The target is a MAE-28990/MAE-18760-like HEPN domain-containing protein, possibly represented here by a single domain.

Target sequence: MEEMTSKILFQERMQDINEYFSFIQLLINKKPSLVYKENTSDAPIQQPIDIDMTHILKANAFIILYNLIEATISNAIEDIHNVLMSNESLCADTVNENLTRVAFHSLQSPNGKIDFSQGNIAKVIFKEWLNAHKKLIQSNKNPLFSGNVDARKIREVAEKYGFSADTDSEITRNGCNLLPIKKARNDLAHGSESFRNKGRDTSIDTLTEMKDEVFHYLNCILENIQTYLDTQAYLRAAG

Starting minibinder: MEVSEKDFDVFTKLIKDPEKRKEAEKLVKEFVQILKKMRKLKKENGKLNEETKKQYQSYAREANRILRRMKELDEN

This is the structural model for those sequences.
Amino acid sequence: MEEMTSKILFQERMQDINEYFSFIQLLINKKPSLVYKENTSDAPIQQPIDIDMTHILKANAFIILYNLIEATISNAIEDIHNVLMSNESLCADTVNENLTRVAFHSLQSPNGKIDFSQGNIAKVIFKEWLNAHKKLIQSNKNPLFSGNVDARKIREVAEKYGFSADTDSEITRNGCNLLPIKKARNDLAHGSESFRNKGRDTSIDTLTEMKDEVFHYLNCILENIQTYLDTQAYLRAAG
Amino acid sequence: MEVSEKDFDVFTKLIKDPEKRKEAEKLVKEFVQILKKMRKLKKENGKLNEETKKQYQSYAREANRILRRMKELDEN
């Protein structure tokens, strides 16, 4: 199995985030000034960076970390769907019980939405679920994620597809930092928390610990999904 | 091809509680009968008139009630 697209994108996003954190560390540790000229003939102006800017940048780390979380998991689910859609033989009685249940629960009114006259209901139900998901994604709607991703949501989705949500809890703390990141992002995005106050109240050390734990947690989940695809765990077990 | 009760075995076999499975199998029988009535109504009339359309919609609502109940039996 080739490496998942979601893993490649995850690595690129982690690199961007590490550069962002390195910049904030530079601001805190070295307290640099901006040097620029108003005109080419003028003497350089040296302007200190306001501490409030550092607070705002720290608060924005919550936004960036949340984006990493939701985007990484969304990309990984689409990697699963691409595999499921490429396999013409899959249907509700050949996939694992988790996906059978999802396909059945996605079943809608027979009034015009499912053509029961085609026979092979097991294939119709499964293909209808895949198609419904695809159409929502194409409409910029995610049927699973909308500002709601934390470790509990990821475990819920893992159960839905039948992949492991287990991680090395010594390192990841089972994703407990995803919840405060989600809450902070929602508070900042909806205006119930100011960027300045949130950044002031949060140390860069705390943010860095959150970043590192999120990186480890998401890597474990991505490896679990890679294993799920490599072992074809989406198929029904014998018996 | 015509729909049958066996088409839904893939789902009812997921229900492990014997009493809930038995209820689900009964609901599948009812669901299939309603689907057959809907197919017959559409086949005999070709293009549905207003009275036939109302009956078709009534069957569809009942099919939806049965479908919701089958999903509930599968547990949260």

All the structures described here, and all effects on binding, are computed predictions rather than measurements.

The first variant, D7E/L14W, ranks far worse than the starting design. In the binder's first helix, L14 lies against target E97, T100 and R101; tryptophan keeps E97 and R101 but loses T100. Binder D7 rests on target I121, which glutamate only grazes. The binder also moves, and its V3 and L35 leave target I121 and P110. The indole may be too bulky for the leucine's site, though its effect cannot be separated from that of D7E.

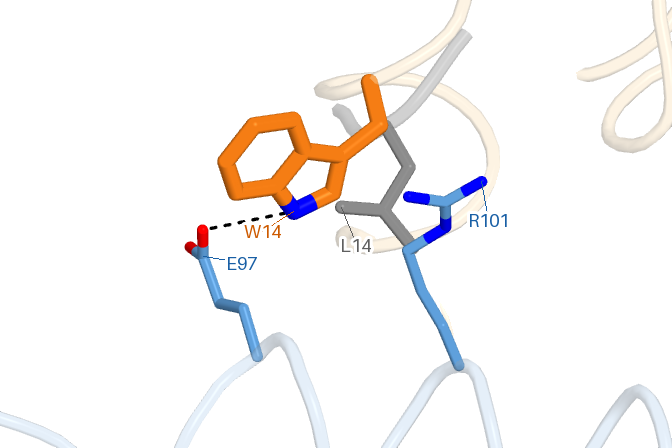
L14W beside target E97 and R101, with the earlier binder overlaid on the new pose, the old side chain gray, the new one orange and target residues blue. Each close-up shows one of several predicted models, with close polar atoms joined by dashes; the text follows the consensus of the predictions, so the two can differ.

With M1S/L27S/N64D, predicted affinity rises, and this variant becomes the best design so far. Binder position 1 only brushes the target loop around S117, before and after, and position 27 in the second helix makes no lasting contact. In the third helix, D64 stays against target S109 but lacks the hydrogen bond that asparagine made. Binder V3 gains contact with target F116. These small differences do not readily explain the improvement.

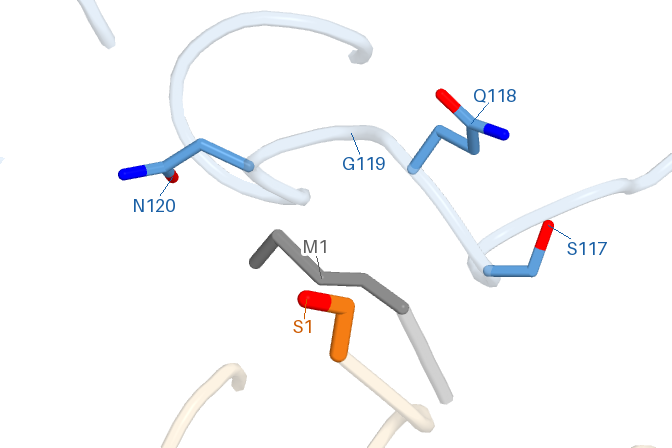
M1S near target S117, Q118, G119 and N120.

L14I/D64N ranks worse than the best design so far. Binder I14 retains target T100 and R101, including a backbone hydrogen bond, but loses E97. N64 forms a hydrogen bond to the backbone of target S109, yet the variant still falls short. Isoleucine branches closer to the main chain than leucine and may fill the site less well; undoing N64D may also contribute.

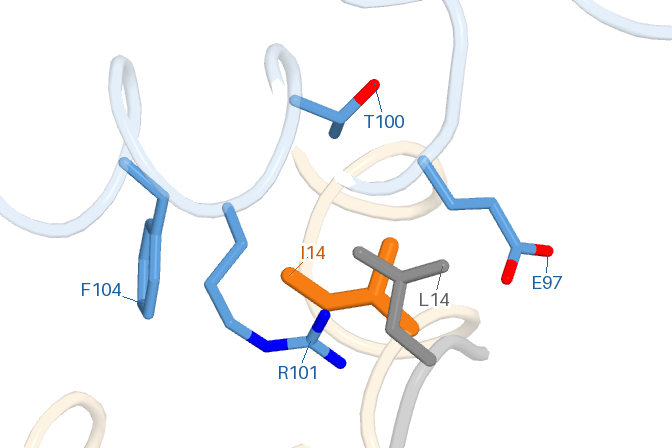
L14I with target E97, T100, R101 and F104.

For V3M/F11A/L14T, predicted affinity drops steeply, and the binder can no longer be placed reliably on the target. In the best design so far, binder V3 meets target F116, F11 meets F104, and L14 lies along E97, T100 and R101. Shrinking both F11 and L14 strips much of the nonpolar surface from one face of the first helix, a likely cause, although V3M could share the blame.

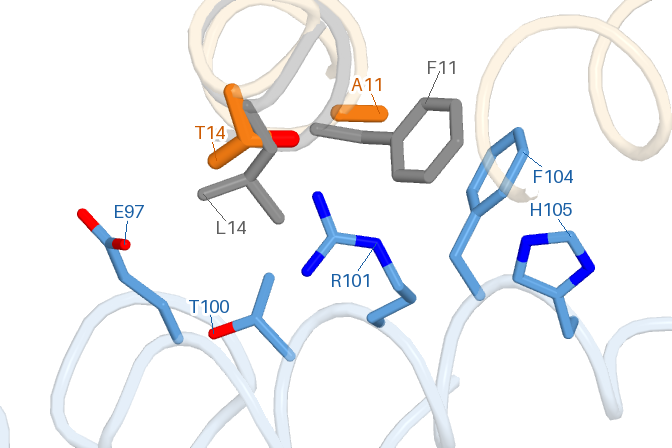
F11A and L14T overlaid on the earlier design's pose, with target E97, T100, R101, F104 and H105.

M38T/A63P ranks far worse. Neither binder position holds a persistent target contact beforehand, and afterward P63 just reaches target F116. Elsewhere, binder V3 loses target F116 and L67 loses Q108. Proline has no amide hydrogen to donate within a helix, so it plausibly distorts the third helix, while threonine in the second may weaken the binder's own packing.

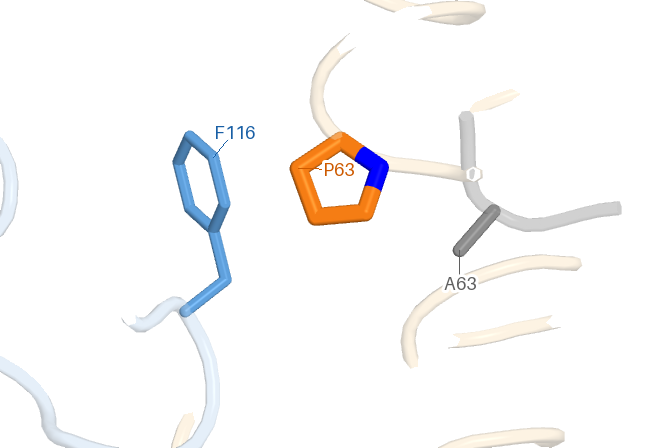
A63P near target F116, with the earlier binder overlaid on the new pose.

The variant K71M/E75R ranks better and is carried forward. Binder K71, in the third helix, donates hydrogen bonds to the backbone of target H105 and L107. Methionine gives these up and instead lies against target F104, H105 and Q108. In the binder's terminal loop, R75 keeps the contact that glutamate had with target H105 and adds hydrogen bonds to H105 and Q108. The binder resettles, bringing V10 to target A92 and F104, and F11 to H105. Either change, or the new fit they produce together, could account for the gain.

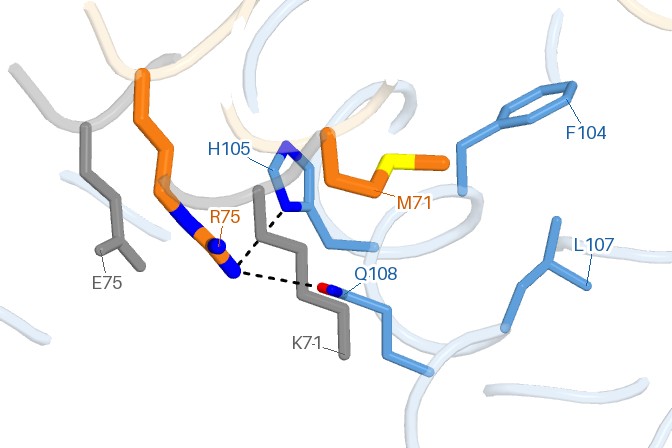
K71M and E75R with target F104, H105, L107 and Q108.

Predicted affinity falls with S1M/F11L/R75E. Binder M1 lacks the main-chain hydrogen bond that S1 now makes with target G119. The ring of binder F11 spans target R101, F104 and H105, whereas leucine touches F104 and I125. E75 still hydrogen-bonds to target H105, but not to Q108. As the binder shifts, its F8 and V10 also leave target F104. Thinner coverage of that exposed aromatic ring is one possible explanation among several.

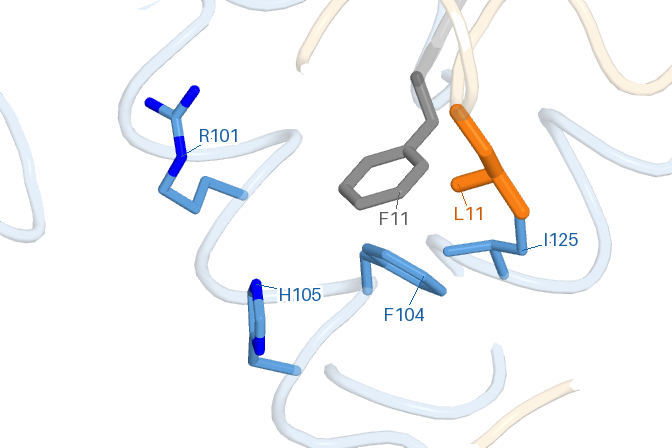
F11L with target R101, F104, H105 and I125.

S1T/R68M leaves the ranking essentially unchanged and is not kept. Binder T1 makes the same hydrogen bond to target G119 as serine, as suits an interaction between backbones. Position 68, in the binder's third helix, only skims target Q108 as either arginine or methionine, so its charge appears to matter little.

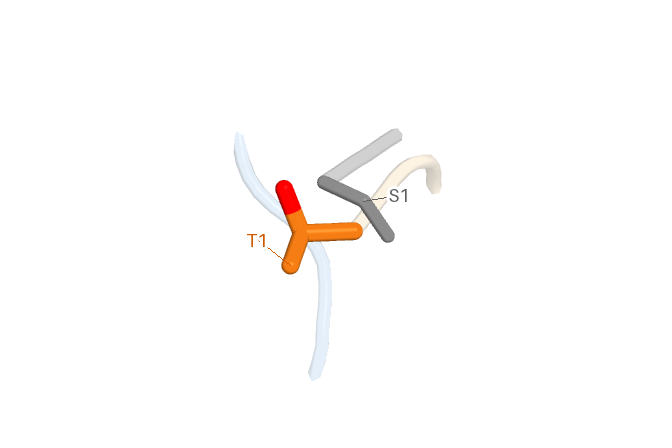
S1T, with no target residue near enough to be drawn.

E2I/L14S brings a large fall in predicted affinity and yields no dependable model of the complex. Binder E2 has only a glancing contact with target G119, while L14 is seated against E97, T100 and R101. The serine is therefore the likelier cause: small and polar, it cannot replace the hydrocarbon surface that leucine lays against those target residues.

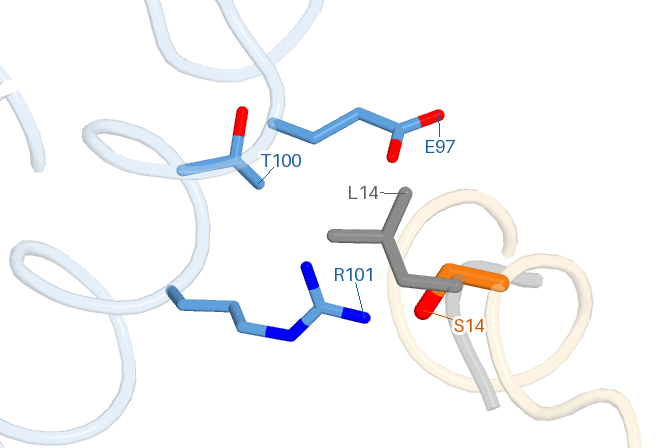
L14S overlaid on the earlier design's pose, with target E97, T100 and R101.

L67V/R75Q ranks about level with the best design so far, which stays in place. Valine in the binder's third helix preserves the contact with target L107 and adds Q108, so a smaller hydrophobic residue seems acceptable here. Binder Q75 loses the arginine's hydrogen bonds to target H105 and Q108 and no longer holds the target at all. Unless valine compensates, those bonds are worth less than their appearance suggests.

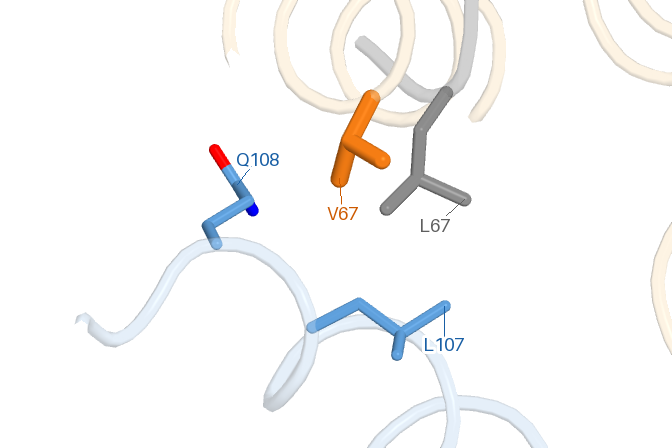
L67V with target L107 and Q108.

The variant F8L/F31L ranks far worse. In the binder's first helix, F8 touches both target F104 and I121, while leucine reaches only I121. In the second helix, F31 meets target F116, and leucine loses that contact. The binder moves, with F11 gaining target A92, T100 and A122 but losing H105. Large aromatic side chains probably suit the target's exposed hydrophobic residues, and they may also brace the binder's core.

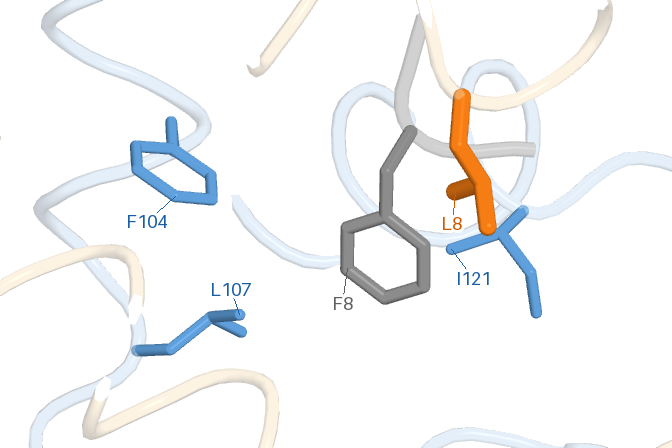
F8L with target F104, L107 and I121.

A24F/M71K ranks better and takes over as the best design so far. Alanine in the binder's second helix has no sustained target contact, but phenylalanine extends to target F104. The restored binder K71 touches target F104, H105 and L107 and again bonds to the backbone of the latter two, its ammonium group being a good partner for carbonyl oxygens. In the adjusted pose, binder F8 and V10 leave target F104, and V3 forms a main-chain hydrogen bond with target S117. The new ring and the lysine may both help.

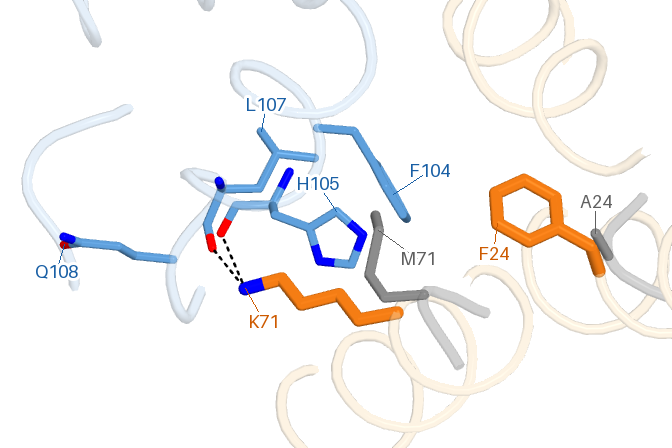
M71K and A24F with target F104, H105, L107 and Q108.

With V3A/V10S/A60R, predicted affinity falls sharply. Binder A3 keeps the backbone bond to target S117 but loses the valine's packing there. V10, in the binder's first helix, lies against target A92 and D93; serine hydrogen-bonds to D93 and loses A92. In the third helix, R60 leans on target N111, which alanine hardly reaches. The added contacts apparently do not make up for the lost nonpolar surface, though the arginine could itself be unfavorable.

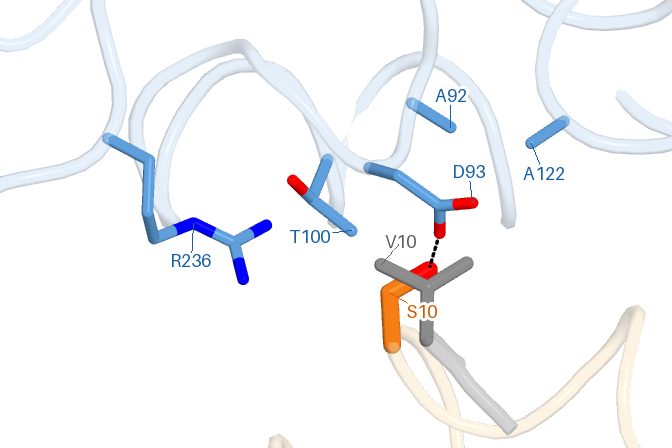
V10S with target A92, D93, T100, A122 and R236.

D64E/K71G also ranks far worse. Binder E64 leaves target S109 and only grazes N111. Glycine removes the whole side chain at binder position 71, along with its packing and its hydrogen bonds to the backbone of target H105 and L107, and it may loosen the helix as well. The binder is displaced enough that its S1 and V3 lose their bonds to target G119 and S117, so the damage extends well beyond the altered positions.

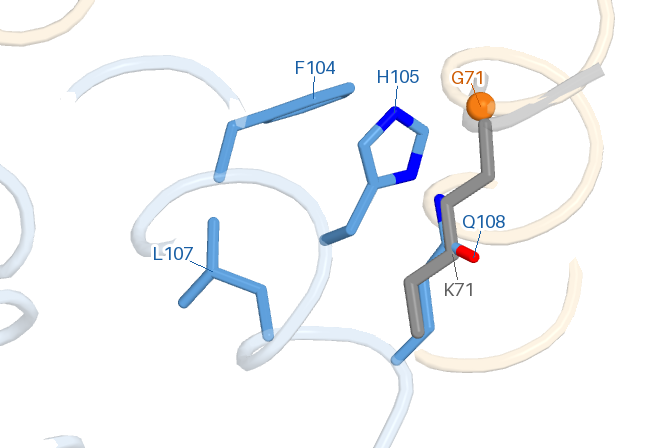
K71G with target F104, H105, L107 and Q108.

K16N/K71M lowers predicted affinity. Binder K16, in the loop after the first helix, forms a salt bridge with target E97 that the shorter, neutral asparagine cannot make. M71 covers target F104, H105, L107 and Q108 but offers no hydrogen bonds, and binder L35, M38 and A63 all lose target P110. Methionine at 71 was part of an earlier improvement, so either its value depends on its surroundings or the lost salt bridge is the main cost.

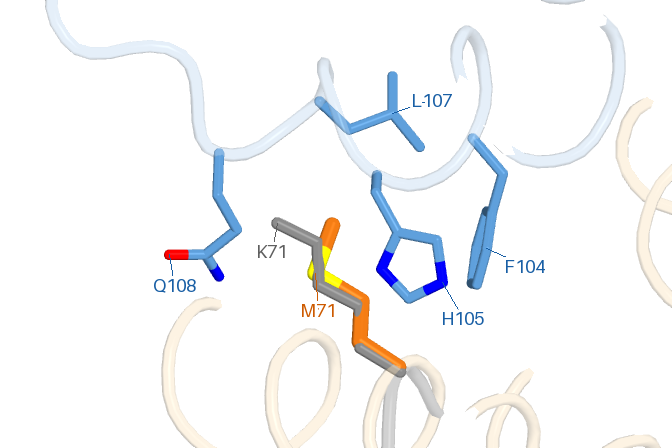
K71M with target F104, H105, L107 and Q108.

The variant V10A/L14I/D74E ranks worse. Binder A10 still touches target A92 and D93. I14 again loses target E97, this time gaining F104. At the end of the binder's third helix, E74 preserves the aspartate's salt bridge to target R101 and hydrogen bond to H105, and adds contact with F104. Further away, binder S1 loses its bond to target G119 and M38 leaves P110. The contacts single out no cause, but the result fits a preference for leucine at 14.

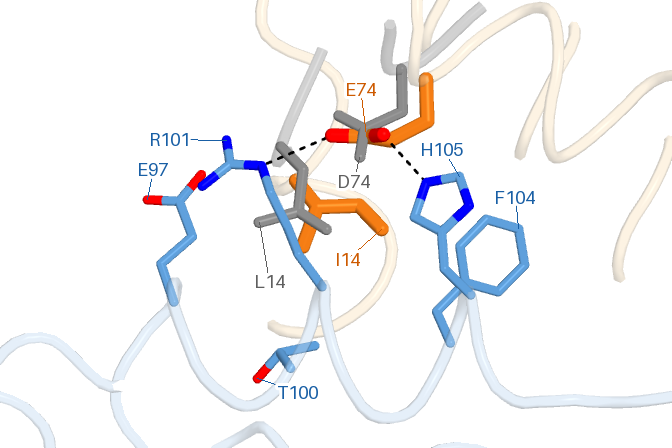
L14I and D74E with target E97, T100, R101, F104 and H105.

Predicted affinity falls for D7E/L67E/D74E. Binder E7 keeps target G119 and adds hydrogen bonds to the backbone of N120 and I121. E67 bonds to target S109 but loses Q108, and E74 again holds R101 and H105. Meanwhile, binder V10 leaves target A92 and M70 leaves F104. A carboxylate beside the hydrophobic target L107 may cost more in lost hydration than the new bonds repay.

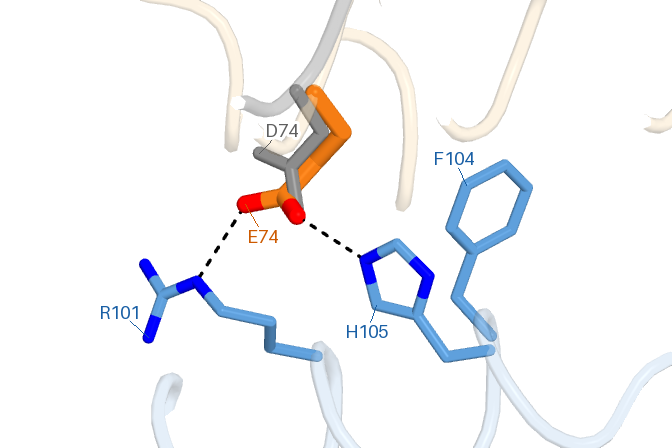
D74E with target R101, F104 and H105.

D7Y/R39E ranks worse as well. Binder Y7 adds target N120 to the aspartate's contact with G119. In the second helix, R39 rests against target S117, whereas glutamate scarcely meets it. The binder's S1 and V3 lose their main-chain bonds to target G119 and S117, suggesting that the bulky ring or the reversed charge disturbs the pairing with this loop.

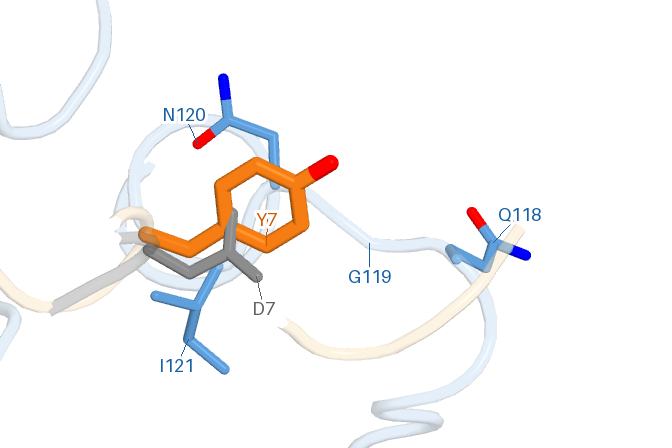
D7Y with target Q118, G119, N120 and I121.

The best design overall is the one reached with A24F/M71K. It carries M1S/A24F/L27S/N64D/E75R relative to the start, ranks far better than the start, and has a confidently predicted interface.

Final sequence: SEVSEKDFDVFTKLIKDPEKRKEFEKSVKEFVQILKKMRKLKKENGKLNEETKKQYQSYAREADRILRRMKELDRN

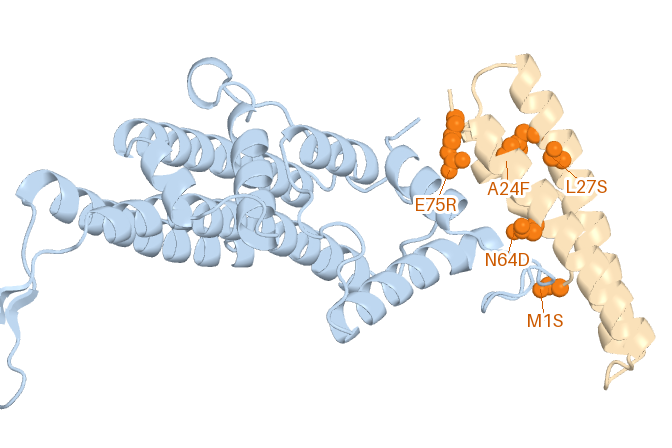
The final complex, with the target pale blue, the binder pale orange and the side chains that differ from the start as orange spheres.

The predictions favor a binder that covers the target helix running from E97 to H105 with well-fitted hydrophobic side chains. Leucine at binder position 14 lies against target E97, T100 and R101, and every variant that replaces it ranks worse. Binder F11, F24 and M70 gather around target F104. Flanking these, binder F8 meets target I121, V10 meets A92 and D93, L35 meets P110 and F116, and position 67, where valine also appears tolerated, meets L107.

Around this patch, the favored design matches the target's polar groups. An acidic residue at binder position 74 faces target R101 and H105, K16 pairs with target E97, and K71 reaches the backbone of target H105 and L107, although methionine can serve at 71 in some settings. Binder D64 sits by target S109, and the binder's N-terminal backbone pairs with target S117 and G119. Side chains at binder positions 68 and 75 seem less critical.

Because the changes were made in groups, the role of each remains an inference. Taken together, the predictions argue against shrinking the binder's phenylalanines, putting small polar residues at 10 or 14, crowding position 14 with tryptophan, placing a charge at 67, or introducing proline or glycine into the third helix. They also give little reward for extra hydrogen bonds when these come at the expense of nonpolar packing.